Scientist: The target is a phosphopantetheine-binding protein from Streptomyces, possibly a single domain of it: MTPVAAHLAQARDLLRGCLRPPSMSDLISDTDLLAYAGVDSLATIQLIARCEAVLDRPLTPHEAGGLDSITAVAELLATSPAAGTGTSTEGTSERGRA

The starting nanobody, numbered sequentially along its chain, is: QVQLQESGGGLVQPGGSLRLSCTASESLSSFYVVGWYRQISGKERELVARIFLLSDSTDYSDSVKGRFTITRDNTKNTVYLQMNSLKRGDTAVYYCNAINFEGSEPIKIWGQGTQVTVSS

Colleague: Every structure here is a prediction, and effects on binding are computed from those models rather than measured.

Scientist: What does Asp59→Trp in the binder's CDR2 do?

Colleague: Predicted affinity is lower. Asp59 hydrogen-bonds to Gln10, on a target helix. Tryptophan swaps a compact hydrogen-bond acceptor for a bulky ring, which may suit that polar partner poorly, though the mutant cannot be placed reliably.

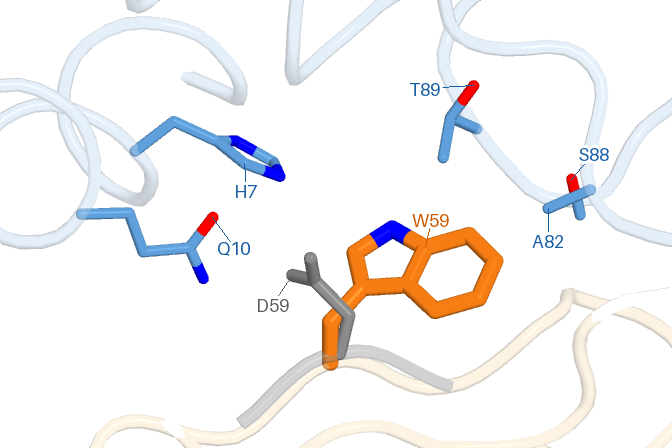
Asp59→Trp laid onto the earlier pose near target His7 and Gln10, with the old side chain gray, the new one orange and target residues blue. Dashes in these pictures mark polar contacts in a single prediction; only those that persist from model to model count as bonds in the text.

Scientist: And Lys108→His, in CDR3?

Colleague: Computed binding goes down. Lys108 lies against target Ala53, hydrogen-bonds to its backbone and forms a salt bridge with target Asp56. Histidine is shorter and mostly neutral, so it probably cannot do the same, but its pose is uncertain.

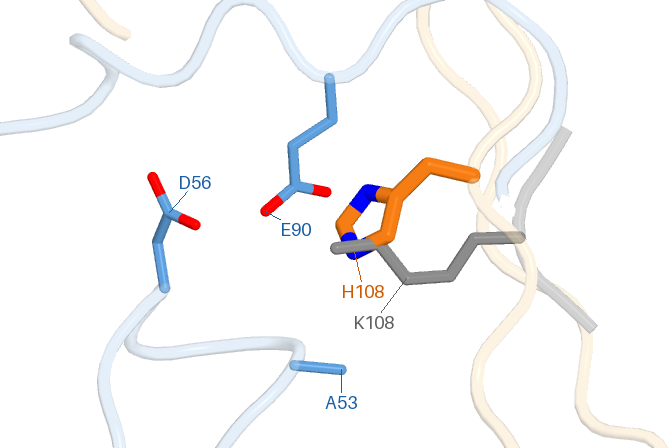
Lys108→His with target Ala53 and Asp56.

Scientist: How about Pro106→Glu in the same loop?

Colleague: Predicted binding is reduced. Pro106 rests on Ala49, Arg50 and Ala53 of a target helix. The mutant has no dependable model, but glutamate would bring charge to a partly nonpolar patch and could loosen the loop.

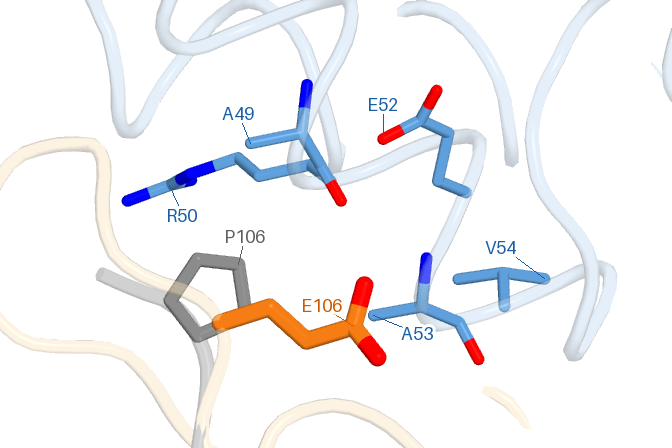
Pro106→Glu laid onto the earlier pose, with target Ala49, Arg50 and Ala53.

Scientist: What happens with Asp59→Gln?

Colleague: This mutant has lower predicted affinity. Glutamine can hydrogen-bond, but it is longer than aspartate and uncharged. Taken with tryptophan, that suggests the link to target Gln10 depends on aspartate's reach or charge, although the binding mode is again unresolved.

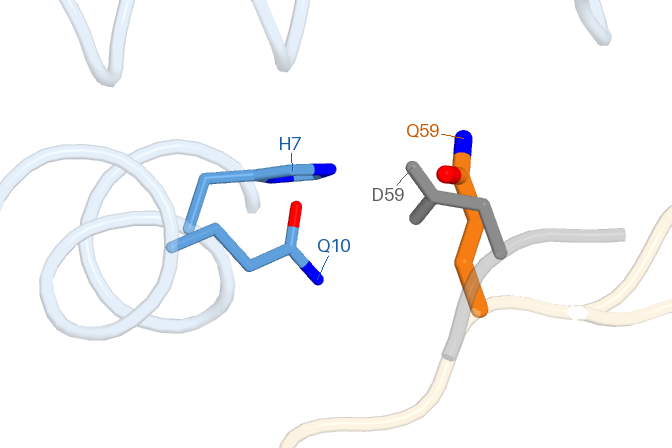
Asp59→Gln with target His7 and Gln10.

Scientist: What about Tyr32→Leu, in CDR1?

Colleague: Predicted affinity is much higher, and this mutant becomes the working design. Tyrosine only grazes target Asp13, Gly17 and Arg50, whereas leucine settles against Asp13 and Leu14. A smaller nonpolar side chain seems to fit this helix face better.

The binder also shifts. Its Leu54 gains a backbone hydrogen bond to target Asp13, its Ser55 reaches Ala9, and its Phe101 reaches Ala49. Meanwhile, its Phe52 leaves target Leu14, its Ile99 leaves Val54, and its Pro106 leaves Ala53. The benefit may therefore come partly from the new seating.

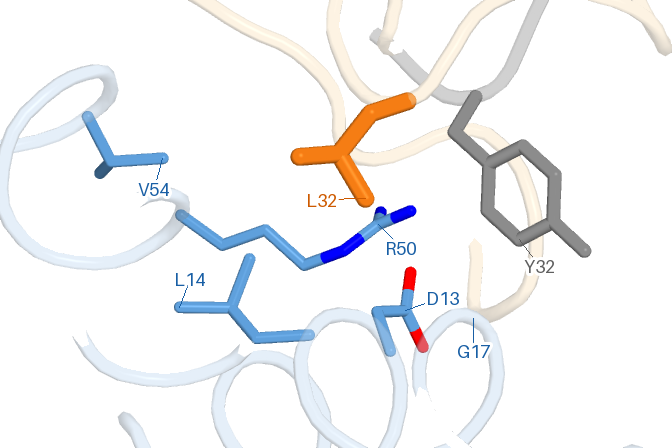
Tyr32→Leu with target Asp13, Leu14, Gly17 and Arg50.

Scientist: With Leu32 in place, what does Phe52→Met in CDR2 do?

Colleague: Computed binding drops sharply. Phe52 sits against target Gln10, Asp13 and Val54, spanning two helical stretches. Methionine is also hydrophobic, but it is flexible and lacks the broad, flat ring that may be needed here. Where the mutant sits is unclear.

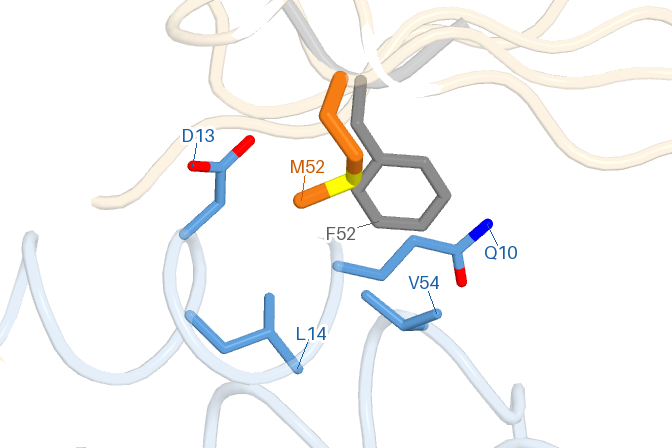
Phe52→Met with target Gln10, Asp13, Leu14 and Val54.

Scientist: And Glu105→Thr, in CDR3?

Colleague: Predicted binding is essentially unchanged, so Glu105 stays. The pose moves, but neither side chain holds a lasting contact with the target, which probably explains why losing the charge matters little.

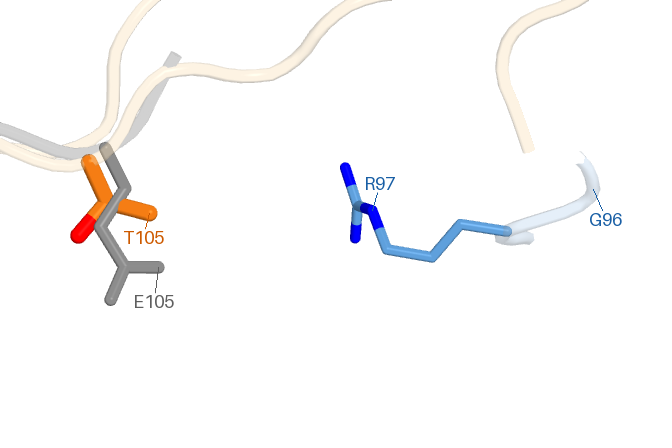
Glu105→Thr with target Gly96 and Arg97.

Scientist: How does Phe52→Val fare?

Colleague: Predicted affinity is far lower. Valine is short and branched, and probably cannot cover the surface that phenylalanine does across target Gln10, Asp13 and Val54. No trustworthy pose emerges, but as with methionine, hydrophobicity alone appears insufficient.

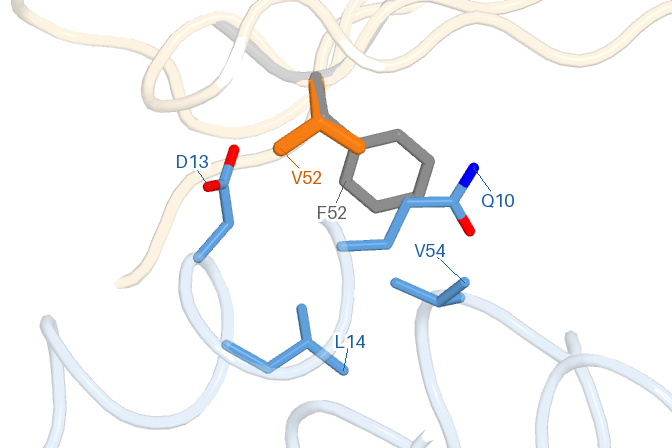
Phe52→Val laid onto the earlier pose, with target Gln10, Asp13, Leu14 and Val54.

Scientist: What comes of Lys108→Asp?

Colleague: The substitution reduces predicted binding. Lysine's packing on target Ala53 and its salt bridge to Asp56 both disappear, and aspartate finds no stable partner. The binder moves, and its Ile99 also loses target Ala53. A short acidic side chain cannot pair with Asp56 and may be repelled by it.

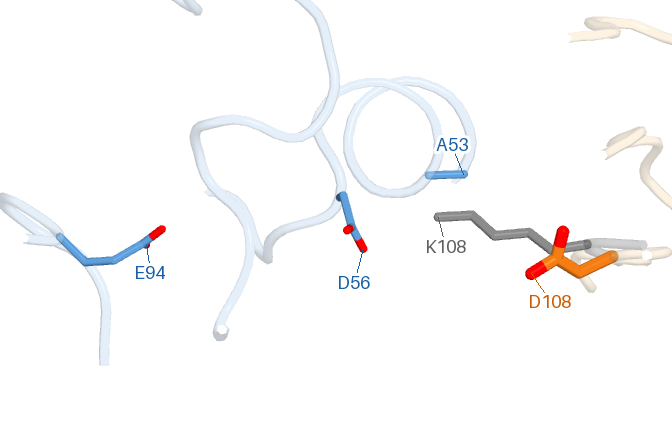
Lys108→Asp with target Ala53 and Asp56.

Scientist: What about Leu54→Gly, in the binder's CDR2?

Colleague: Computed binding goes up, and Gly54 joins Leu32 in the working design. Leucine lies against target Asp13 and Arg16, with a backbone hydrogen bond to Asp13. Glycine hardly reaches Asp13, and as the pose adjusts, binder Phe52 loses that residue too. These losses don't explain the gain. Leucine may simply be an awkward match for this charged patch.

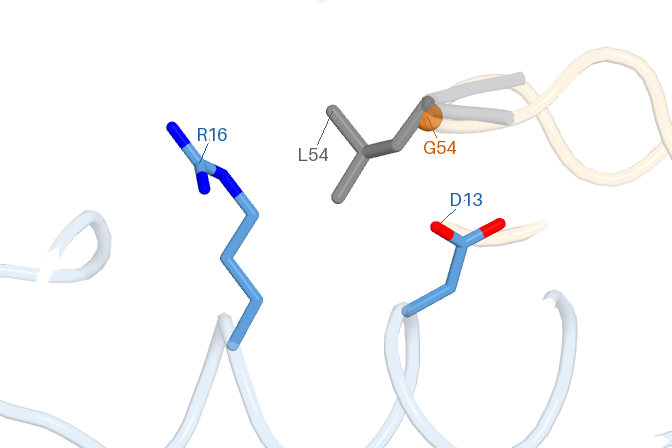
Leu54→Gly with target Asp13 and Arg16.

Scientist: On that design, what does Leu32→Ile do?

Colleague: Predicted binding is greatly reduced. Leucine's contacts with target Asp13 and Leu14 give way to an isoleucine contact with target Arg50. The two side chains are isomers, but isoleucine branches closer to the backbone, so shape seems to matter more than general hydrophobicity.

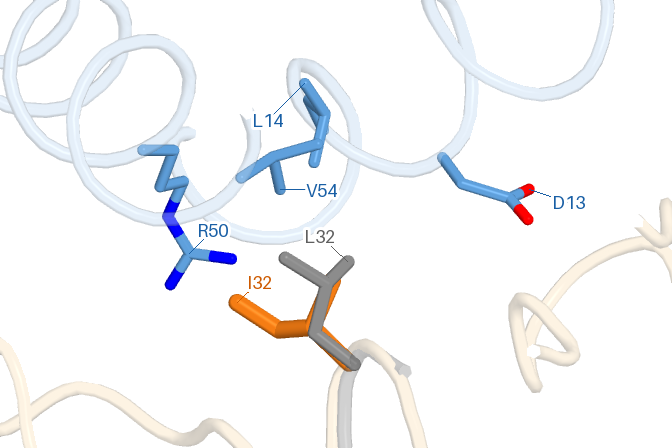
Leu32→Ile with target Asp13, Leu14 and Arg50.

Scientist: And Lys108→Asn?

Colleague: Computed binding goes down steeply. In the working design, the contact Lys108 retains is its salt bridge to target Asp56. Asparagine has neither the charge nor the length to reproduce it, a plausible cause even though the modelled complex is unreliable.

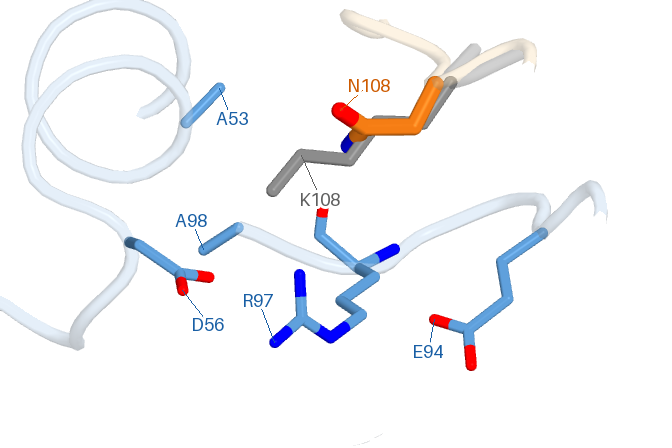
Lys108→Asn laid onto the earlier pose, with target Ala53, Asp56 and Glu94.

Scientist: What is the effect of Ser57→Gly, in CDR2?

Colleague: Predicted affinity ends up much lower. Ser57 both hydrogen-bonds to target Gln10 and nestles against it. Glycine only brushes Gln10, and the binder shifts. The small hydroxyl side chain looks like an anchor, though added loop flexibility could also contribute.

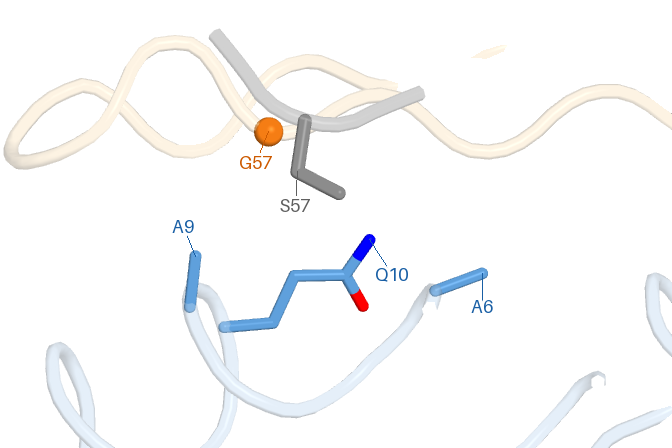
Ser57→Gly with target Ala6, Ala9 and Gln10.

Scientist: How about Gly54→Tyr in the binder?

Colleague: Predicted affinity is about the same, and Gly54 is kept. Where glycine scarcely meets target Asp13, tyrosine makes a backbone hydrogen bond to it and leans on Arg16. Binder Phe52 also regains Asp13. These extra contacts bring no net benefit. Since such a large residue is tolerated, the earlier gain over leucine is unlikely to be just a matter of making room.

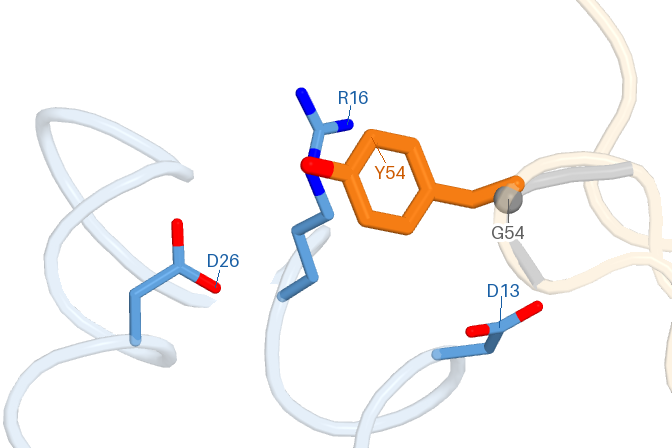
Gly54→Tyr with target Asp13 and Arg16.

Scientist: What does Phe101→Trp do in CDR3?

Colleague: It lowers predicted affinity. Phe101 covers target Ala49, Arg50 and Ala53. Tryptophan keeps Arg50 but trades both alanines for Gly17, and the shifted pose brings binder Ile99 onto target Val54. The larger ring apparently fits less well along the alanine-bearing helix.

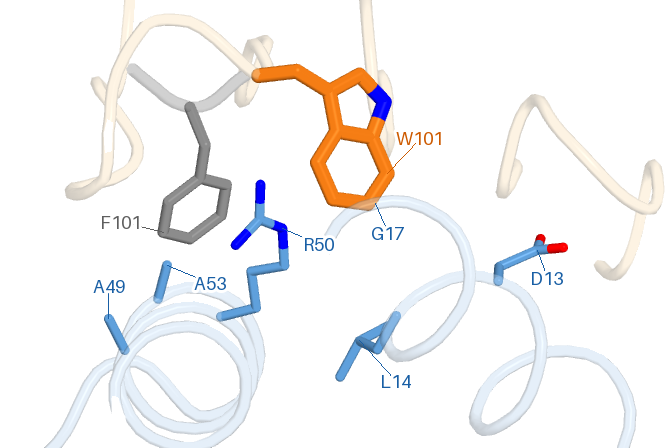
Phe101→Trp with target Gly17, Ala49, Arg50 and Ala53.

Scientist: And Ser55→Asn, in CDR2?

Colleague: Predicted binding is strongly reduced. Ser55 tucks against target Ala9 and hydrogen-bonds to Asp13 through both its backbone and its side chain. Asparagine is polar too, but its larger amide may not fit that close arrangement. The mutant's placement is too uncertain to confirm this.

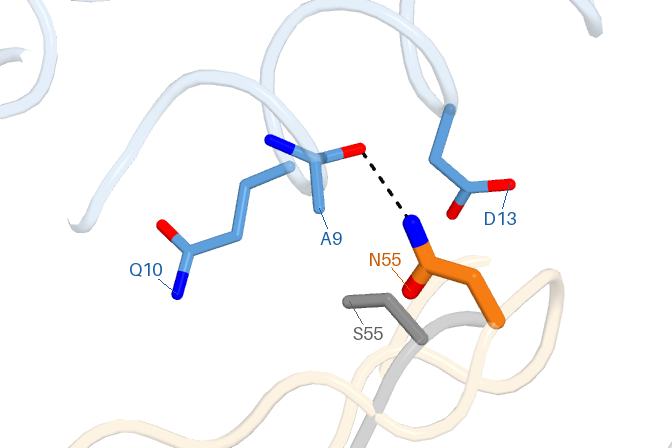
Ser55→Asn with target Ala9, Gln10 and Asp13.

Scientist: What happens with Lys108→Tyr?

Colleague: Computed binding falls a long way. Tyrosine has length but no positive charge for a salt bridge with target Asp56, and it gives no convincing pose. Histidine, aspartate, asparagine and tyrosine all fall short of lysine, which points to a need for that charge.

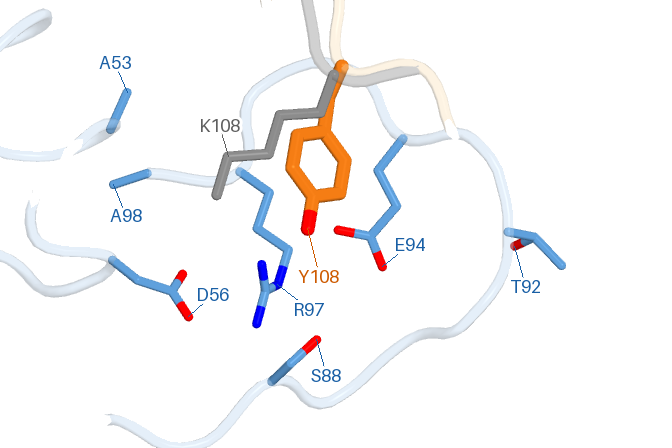
Lys108→Tyr laid onto the earlier pose, with target Ala53, Asp56 and Glu94.

Scientist: And Phe52→Arg?

Colleague: Predicted affinity is much lower. In the working design, Phe52 contacts target Gln10, Leu14 and Val54. Arginine would put a charge against two hydrophobic side chains, though its actual position is in doubt. Like methionine and valine, it also lacks the aromatic ring.

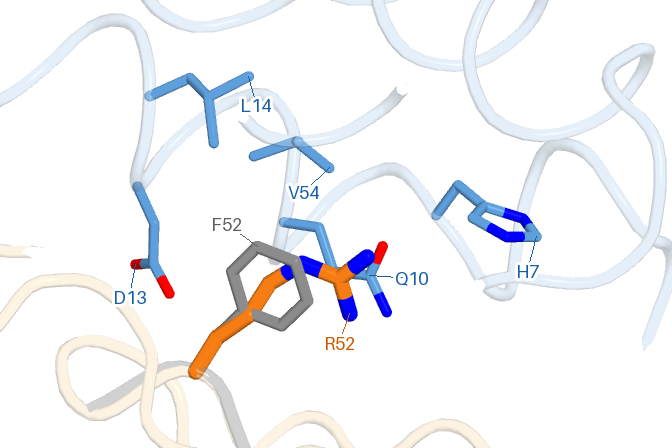
Phe52→Arg laid onto the earlier pose, with target Gln10, Leu14 and Val54.

Scientist: Which design comes out best overall?

Colleague: The one carrying Tyr32→Leu + Leu54→Gly. Its predicted affinity is much higher than the starting nanobody's, with the larger step coming from Leu32, although the modelled interface is only moderately certain.

Its sequence is: QVQLQESGGGLVQPGGSLRLSCTASESLSSFLVVGWYRQISGKERELVARIFLGSDSTDYSDSVKGRFTITRDNTKNTVYLQMNSLKRGDTAVYYCNAINFEGSEPIKIWGQGTQVTVSS

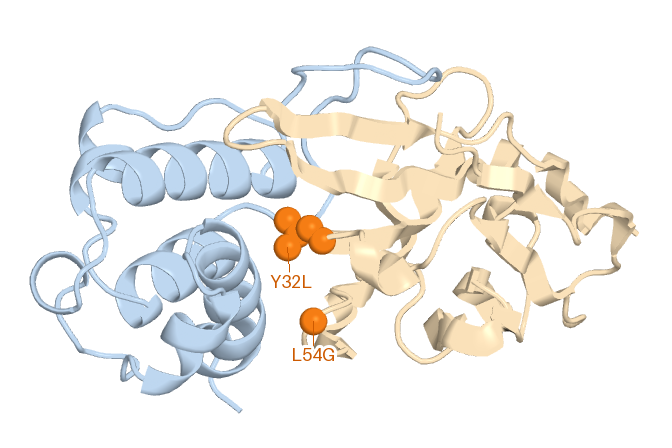
The whole final complex, with the target pale blue, the binder pale orange and the substituted positions 32 and 54 as orange spheres.

Scientist: So what does this target want from a binder?

Colleague: The predictions favor well-fitted nonpolar side chains on its helices: leucine at binder position 32 against target Asp13 and Leu14, phenylalanine at 52 against Gln10, Leu14 and Val54, and phenylalanine at 101 along Ala49, Arg50 and Ala53.

Around those, they favor short polar residues in CDR2, with Ser55 bonding to target Asp13, and Ser57 and Asp59 to target Gln10. In CDR3, Lys108 supplies a positive charge for target Asp56, and proline is preferred to glutamate at 106, at least in the starting design.

Binder Arg50 bonds to the backbone of target Val54, and binder Ile99 rests on target Ala53. Binder Leu47, Glu105 and Trp110 touch the target's C-terminal tail. Of these, only Glu105 is varied, with little effect on an earlier design. Binder position 54 also has some latitude, with glycine favored over leucine and tyrosine about equal to glycine.

The models argue against removing the charge at 108, replacing the ring at 52, enlarging residues 55, 59 or 101, or stripping the side chain from 57. Even a swap as conservative as leucine to isoleucine at 32 costs much of the predicted affinity.